User: The target is signal peptidase I from Mycoplasmoidales.

Target sequence: MFLFIFYFFLVKINGNSMLPLLKNGEWKLAFKYGPYNQKDIIIFEQNGVNVVKMIVGKEGDKIIIKNNNLFINNNLITSLFMGNFGDDIELIVPKNHFFVLGTNLNFSDDSRVFGFINSHQIIGKILF

Starting binder: MKYEFKESKKPTGPVVTIMFFVLSDPEDEKRMERAIEEAAAEGLEAQAILLGNMVRIAFYEKK

Here is the predicted structure of the unmutated complex.
């Protein structure tokens, strides 16, 4: 039981930025440790609050948002998201950083606004 | 190389692309220099916004 507390924690989802995957008010089980990969849903600290987003890019990934389409290393991944990506973006994710998006694009403040997150900011990943 | 981002003027025309760079990462600094040079060669202007240790650069068409 106390080993469980060292590795896992519960998260209550607040807000709509991860619709339809995560609904406001849901409780989710999170794992405190990595590894952290593309499509993982992570909890991280940003500006003094805990934030939940999906990892779209990790170290070395090429991210292109163009004409409302998302490419990760030249693979089209748009279908995981609803809404509009907004302005075109092109970047390569640097070491120890991640590019993160909410799945409900029009209601998500994410890396399109605040840029990369550092691995030090990550608290855990959602399991189920 | 040192950059001073003294003027964060709003784009006067359509934004073509946005990029993010970590200022303390030497490979990102090289990529940023190359991106700025390539954008200038295409006649684009740049808006840079500092985000702590990162910079957001919007490349846009001049109106």
């Amino acid at each position: 039981m106390f080993l469980f507390i060292f590795y896992f924690f519960l998260v209550k989802i607040n807000g709509n930025s991860m619709l339809p995957l995560l609904k406001n008010g849901e409780w989710k089980l999170a794992f405190k440790y990595g590894p952290y990969n593309q499509k993982d849903i992570i909890i991280f600290e940003q500006n003094g609050v805990n934030v939940v987003k999906m990892i779209v890019g990790k170290e070395g990934d090429k991210i292109i948002i163009k004409n409302n389409n998302l490419f990760i290393n030249n693979n089209l991944i748009t279908s995981l998201f609803m809404g509009n990506f907004g302005d075109d973006i092109e970047l390569i994710v640097p070491k120890n950083h991640f590019f993160v998006l909410g799945t409900n694009l029009n209601f998500s403040d994410d890396s399109r606004v605040f840029g990369f997150i550092n691995s030090h900011q990550i608290i855990g990943k959602i399991l189920f | 190389m040192k950059y001073e981002f003294k003027e964060s003027k709003k784009p006067t025309g359509p934004v073509v692309t946005i990029m993010f760079f970590v200022l303390s990462d030497p490979e990102d600094e090289k990529r940023m220099e190359r991106a700025i040079e390539e954008a200038a060669a295409e006649g684009l202007e740049a808006q840079a916004i500092l985000l702590g240790n990162m910079v957001r650069i919007a490349f846009y068409e001049k109106k």

Advisor: All structures and effects on binding here are computed, and none has been measured.

User: What does T17Y+M19H do to the binder?

Advisor: Predicted binding is weaker. Both replacements put rings on the first strand, but neither this variant nor the starting design has a reliable placement on the target, so contacts offer no explanation. The starting design remains the parent, the best design so far.

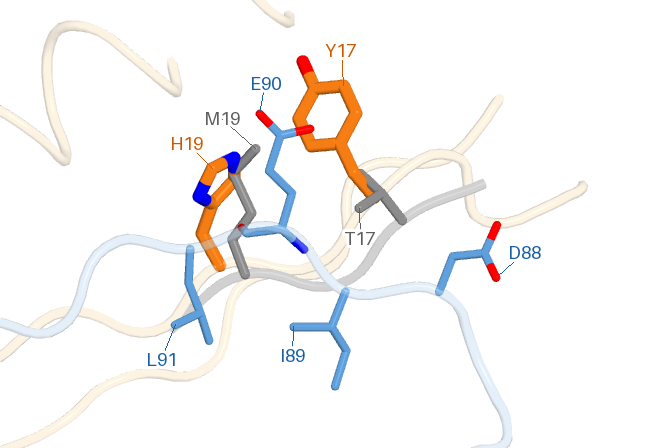
T17Y+M19H with target D88, I89, E90 and L91, with old side chains gray, new ones orange and target residues blue. These views use one predicted model apiece and draw its polar contacts as dashes; the discussion ignores those that don't recur across predictions.

User: What about I18S?

Advisor: The calculation disfavors it. A small polar serine replaces a hydrophobic residue well suited to strands, which might unsettle the first strand, though the binding geometry is uncertain.

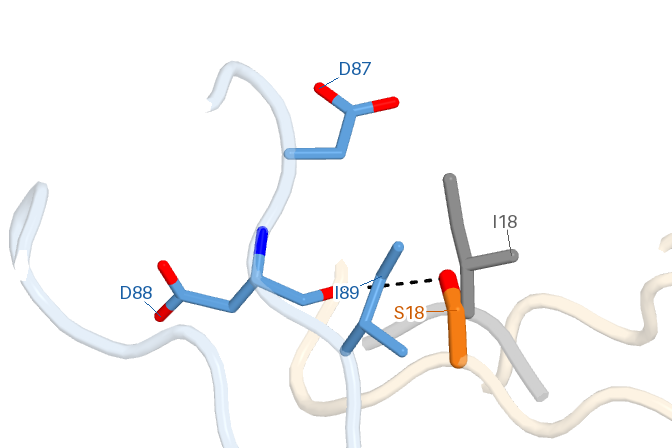
I18S with target D87, D88 and I89.

User: How does V22K+M54V fare?

Advisor: It is a predicted loss. A loop gains a positive charge and the third strand gets a shorter, branched side chain. Without a dependable complex, neither can be singled out.

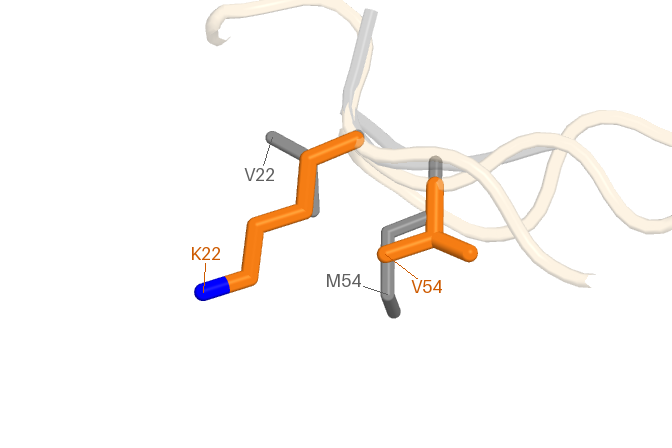
V22K+M54V, with the parent laid onto the new pose and no target residue close enough to draw.

User: And L51F?

Advisor: It is computed to be unfavorable. This second-strand position stays hydrophobic but becomes bulkier, and no trustworthy contacts show why that matters.

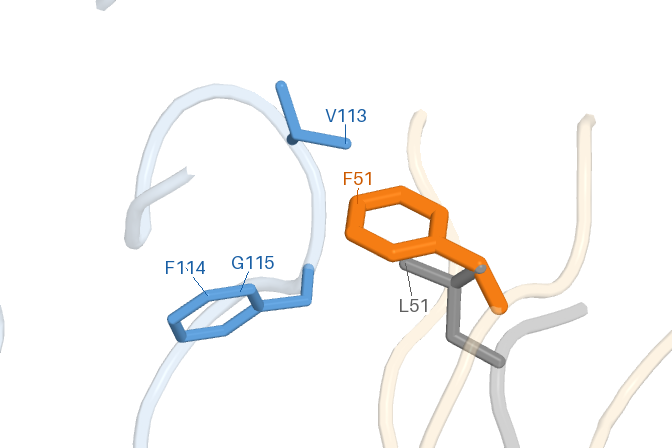
L51F with target V113, F114 and G115.

User: What happens with R31Q?

Advisor: Predicted binding weakens. The first helix loses a long, positively charged side chain, but where the binder sits remains unresolved.

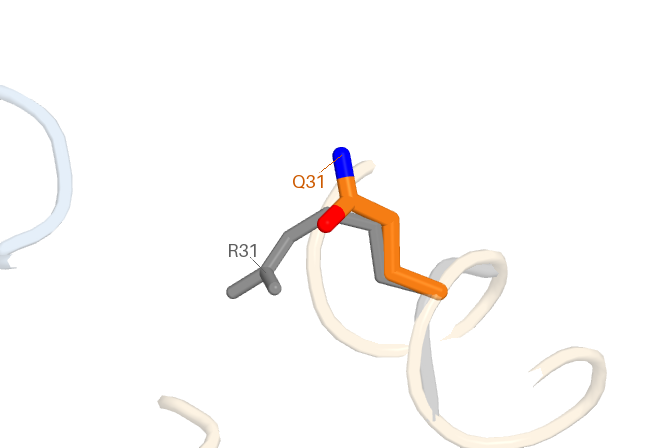
R31Q, with the parent overlaid on the new pose and no target residue within drawing range.

User: What about I18M+V22I?

Advisor: The pair is disfavored by the calculation. Both replacements keep hydrophobic character, in the first strand and a loop respectively, and the placement is too uncertain to suggest a cause.

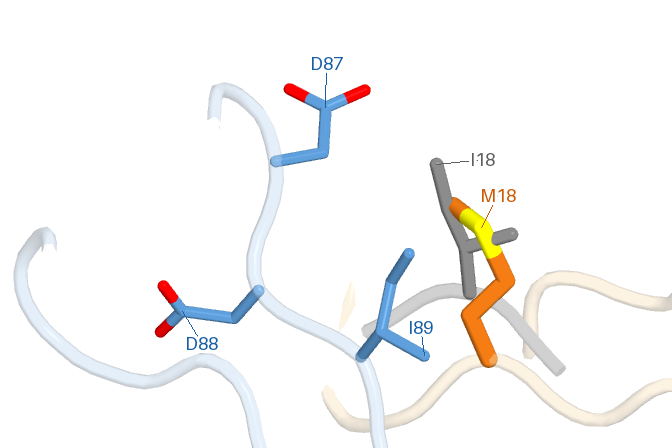
I18M with target D87, D88 and I89.

User: And R31W+L51F?

Advisor: This trial gives a predicted loss. Aromatic rings on the first helix and second strand yield no well-defined complex. L51F is also unfavorable alone, so the tryptophan's share is unclear.

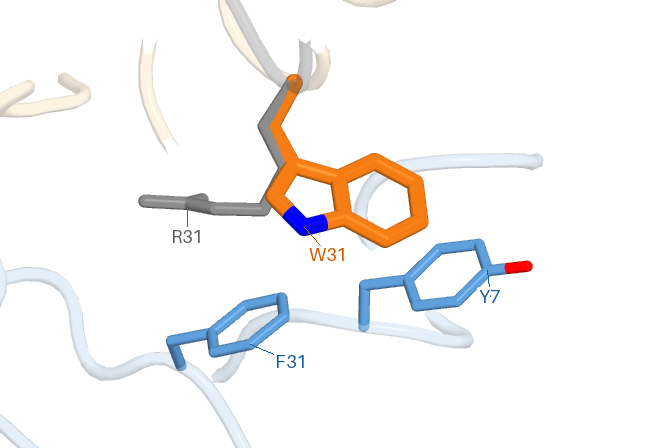
R31W with target Y7 and F31, the parent laid onto the new pose.

User: What does M19K+F20H do?

Advisor: Binding is predicted to be weaker. Two neighboring hydrophobic residues on the first strand become charged or polar, with no reliable interface to interpret.

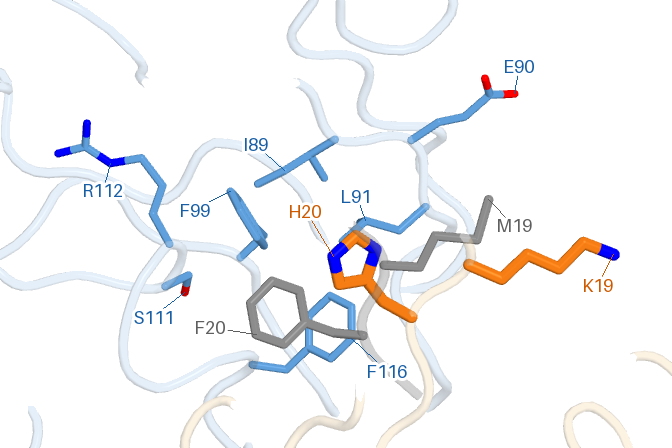
M19K+F20H with target residues including E90, L91, R112 and F116.

User: How about R56M?

Advisor: It is computed to be unfavorable. The third strand trades a positive charge for a flexible hydrophobic group, and the binder's position stays uncertain. The parent is still the starting design.

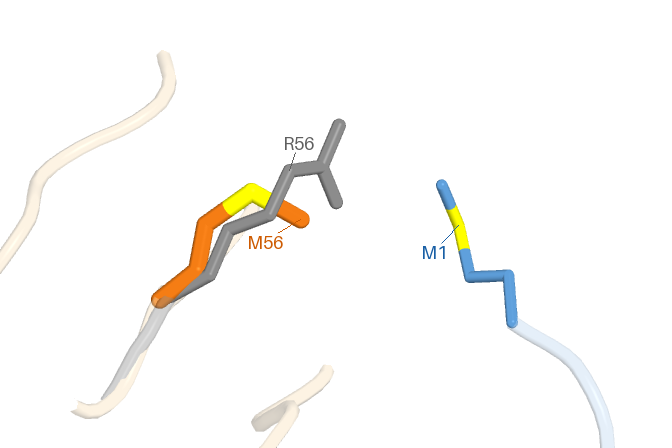
R56M with target M1, the parent overlaid on the new pose.

User: What does M54N do?

Advisor: It brings a large predicted gain and becomes the parent. Where M54 gives no settled complex, N54 on the third strand rests against target G115 and F116 and hydrogen-bonds to the F116 backbone. Its short amide plausibly anchors the binder by pairing with exposed backbone in this target loop. Neither methionine nor the valine tried earlier can make that side-chain bond.

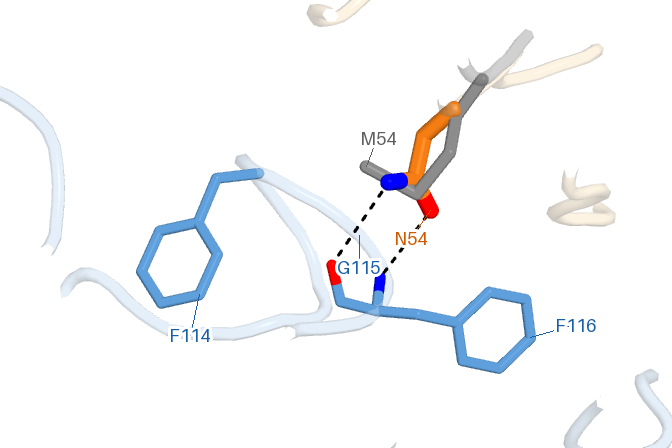
M54N with target F114, G115 and F116.

User: And M19E?

Advisor: Predicted binding is far weaker. In the parent, M19 on the first strand lies against target E90; with E19, the binder no longer has a reliable placement. Repulsion between the two carboxylates is a likely cause, perhaps alongside the loss of methionine's packing.

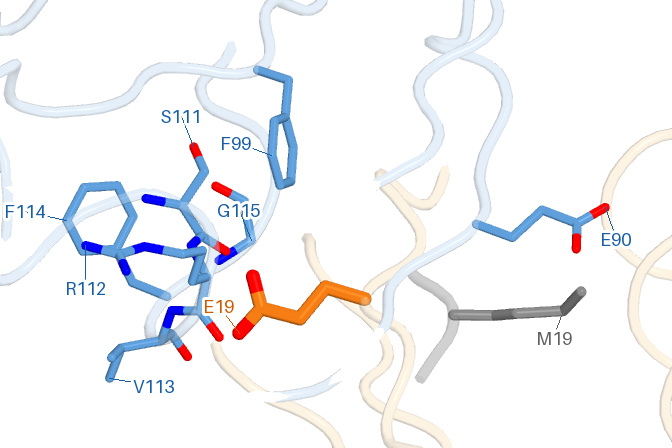
M19E laid onto the parent's pose, with target residues including E90, F99 and R112.

User: How does D25W+R31W fare?

Advisor: The calculation disfavors it. Binder R31 touches target I92 and hydrogen-bonds to its backbone, whereas W31 makes no lasting contact. Loop residue D25 grazes target P94 and K95, and W25 only brushes K95, N96 and H97. Binder D28 also loses its contact with target P94. The pair seems to loosen the helix's hold while gaining little packing.

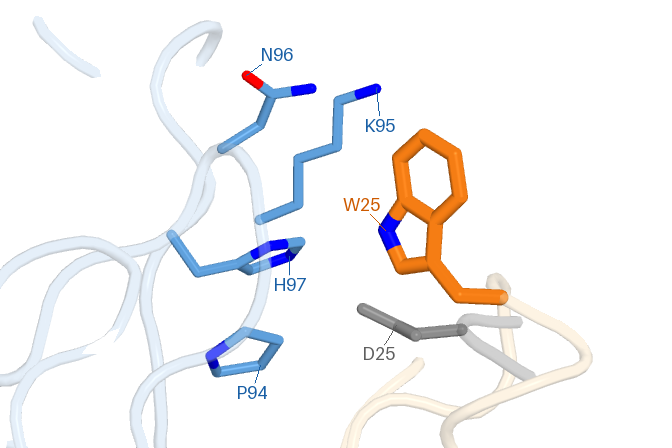
D25W with target P94, K95, N96 and H97.

User: What about T17K+V22I?

Advisor: Predicted binding is stronger, and both replacements carry forward. On the first strand, T17 only skims target D88, I89 and E90, while the longer, positive K17 forms a salt bridge with E90. In the loop, I22 meets the same target residues as V22: P94, H97 and F116. Binder F20 loses contact with target I89. The salt bridge is an appealing explanation, but neither replacement is tested alone.

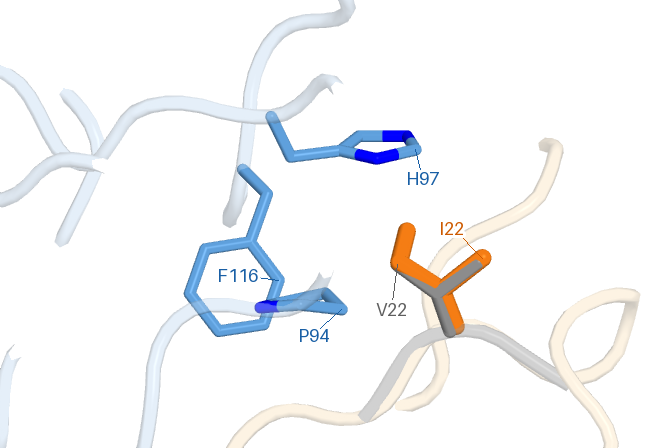
V22I with target P94, H97 and F116.

User: What happens with L50Q+N53E?

Advisor: The pair is computed to be favorable and joins the parent. Loop residue N53 has no persistent target contact, whereas the longer E53 hydrogen-bonds to target H97 and N118, both able to donate to a carboxylate. Position 50, on the second strand, has no stable contact either way. The new bonds may help, though the trial cannot divide the credit.

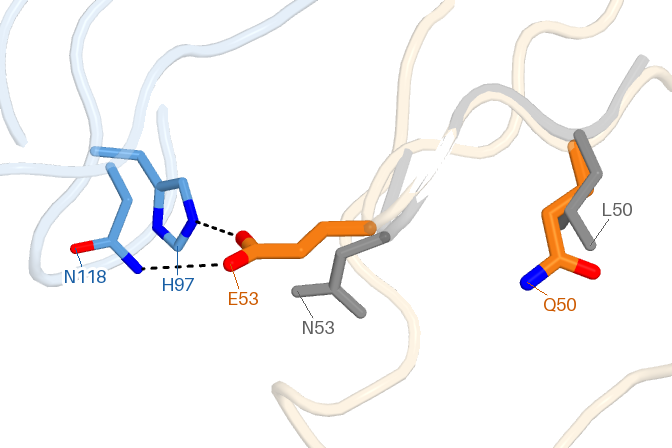
L50Q+N53E with target H97 and N118.

User: And V16K+E53T?

Advisor: Predicted binding is about the same, so the parent stays. On the first strand, V16 and K16 both just brush target D88. T53 gives up the hydrogen bonds to target H97 and N118, suggesting that they contribute little or that K16 compensates, perhaps through attraction to D88.

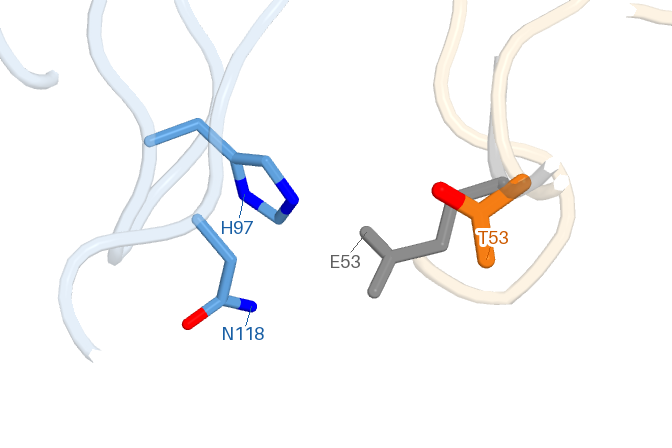
E53T with target H97 and N118.

User: What does E33D do?

Advisor: The calculation is essentially indifferent, and the parent is kept. This first-helix side chain shortens but keeps its charge, and neither version consistently touches the target.

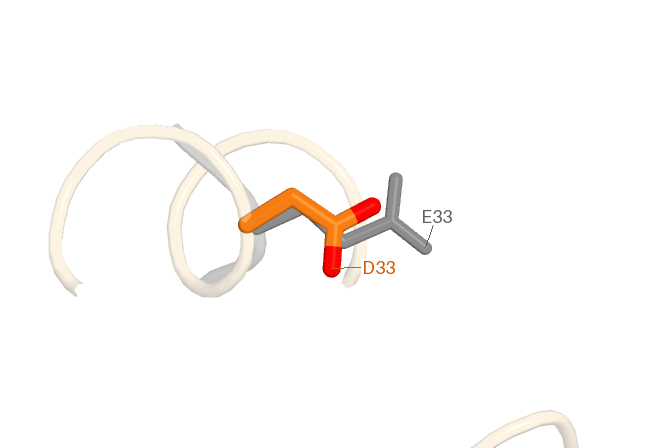
E33D, with no target residue near enough to draw.

User: Which design is best overall?

Advisor: The one carrying T17K+V22I+L50Q+N53E+M54N. Its predicted binding is far stronger than the starting design's, and its interface is modelled with confidence.

Final binder: MKYEFKESKKPTGPVVKIMFFILSDPEDEKRMERAIEEAAAEGLEAQAIQLGENVRIAFYEKK

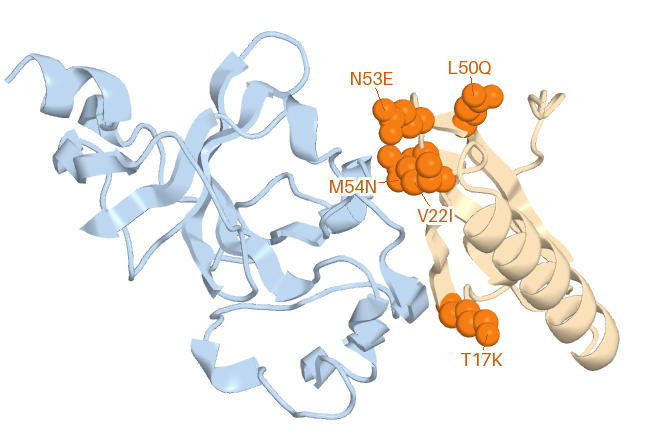
The whole final complex, target pale blue and binder pale orange, with side chains that differ from the start as orange spheres.

User: What does this target want from a binder?

Advisor: Most clearly, the predictions favor a short amide at binder position 54. In the final model, N54 hydrogen-bonds to the backbone of target F114 and F116 and sits against G115.

They also favor a strand running alongside target residues 88 to 90. Binder I18 pairs backbone to backbone with target D88 and E90 and contacts D87 and I89, while a positive K17 and a hydrophobic M19 meet target E90. The binder's aromatic F20 lies against target L91, R112, G115 and F116, and its aliphatic I22 against P94, H97 and F116. From the helix, D28 touches target P94 and the long R31 reaches target I92. Binder E53 adds hydrogen bonds, though they may be dispensable.

Above all, the predictions argue against glutamate at position 19, beside target E90. They also disfavor tryptophans at 25 and 31 together. I18S, R31Q, L51F and R56M are each predicted losses, but are tested only on a binder with no settled placement, so they say less about this interface.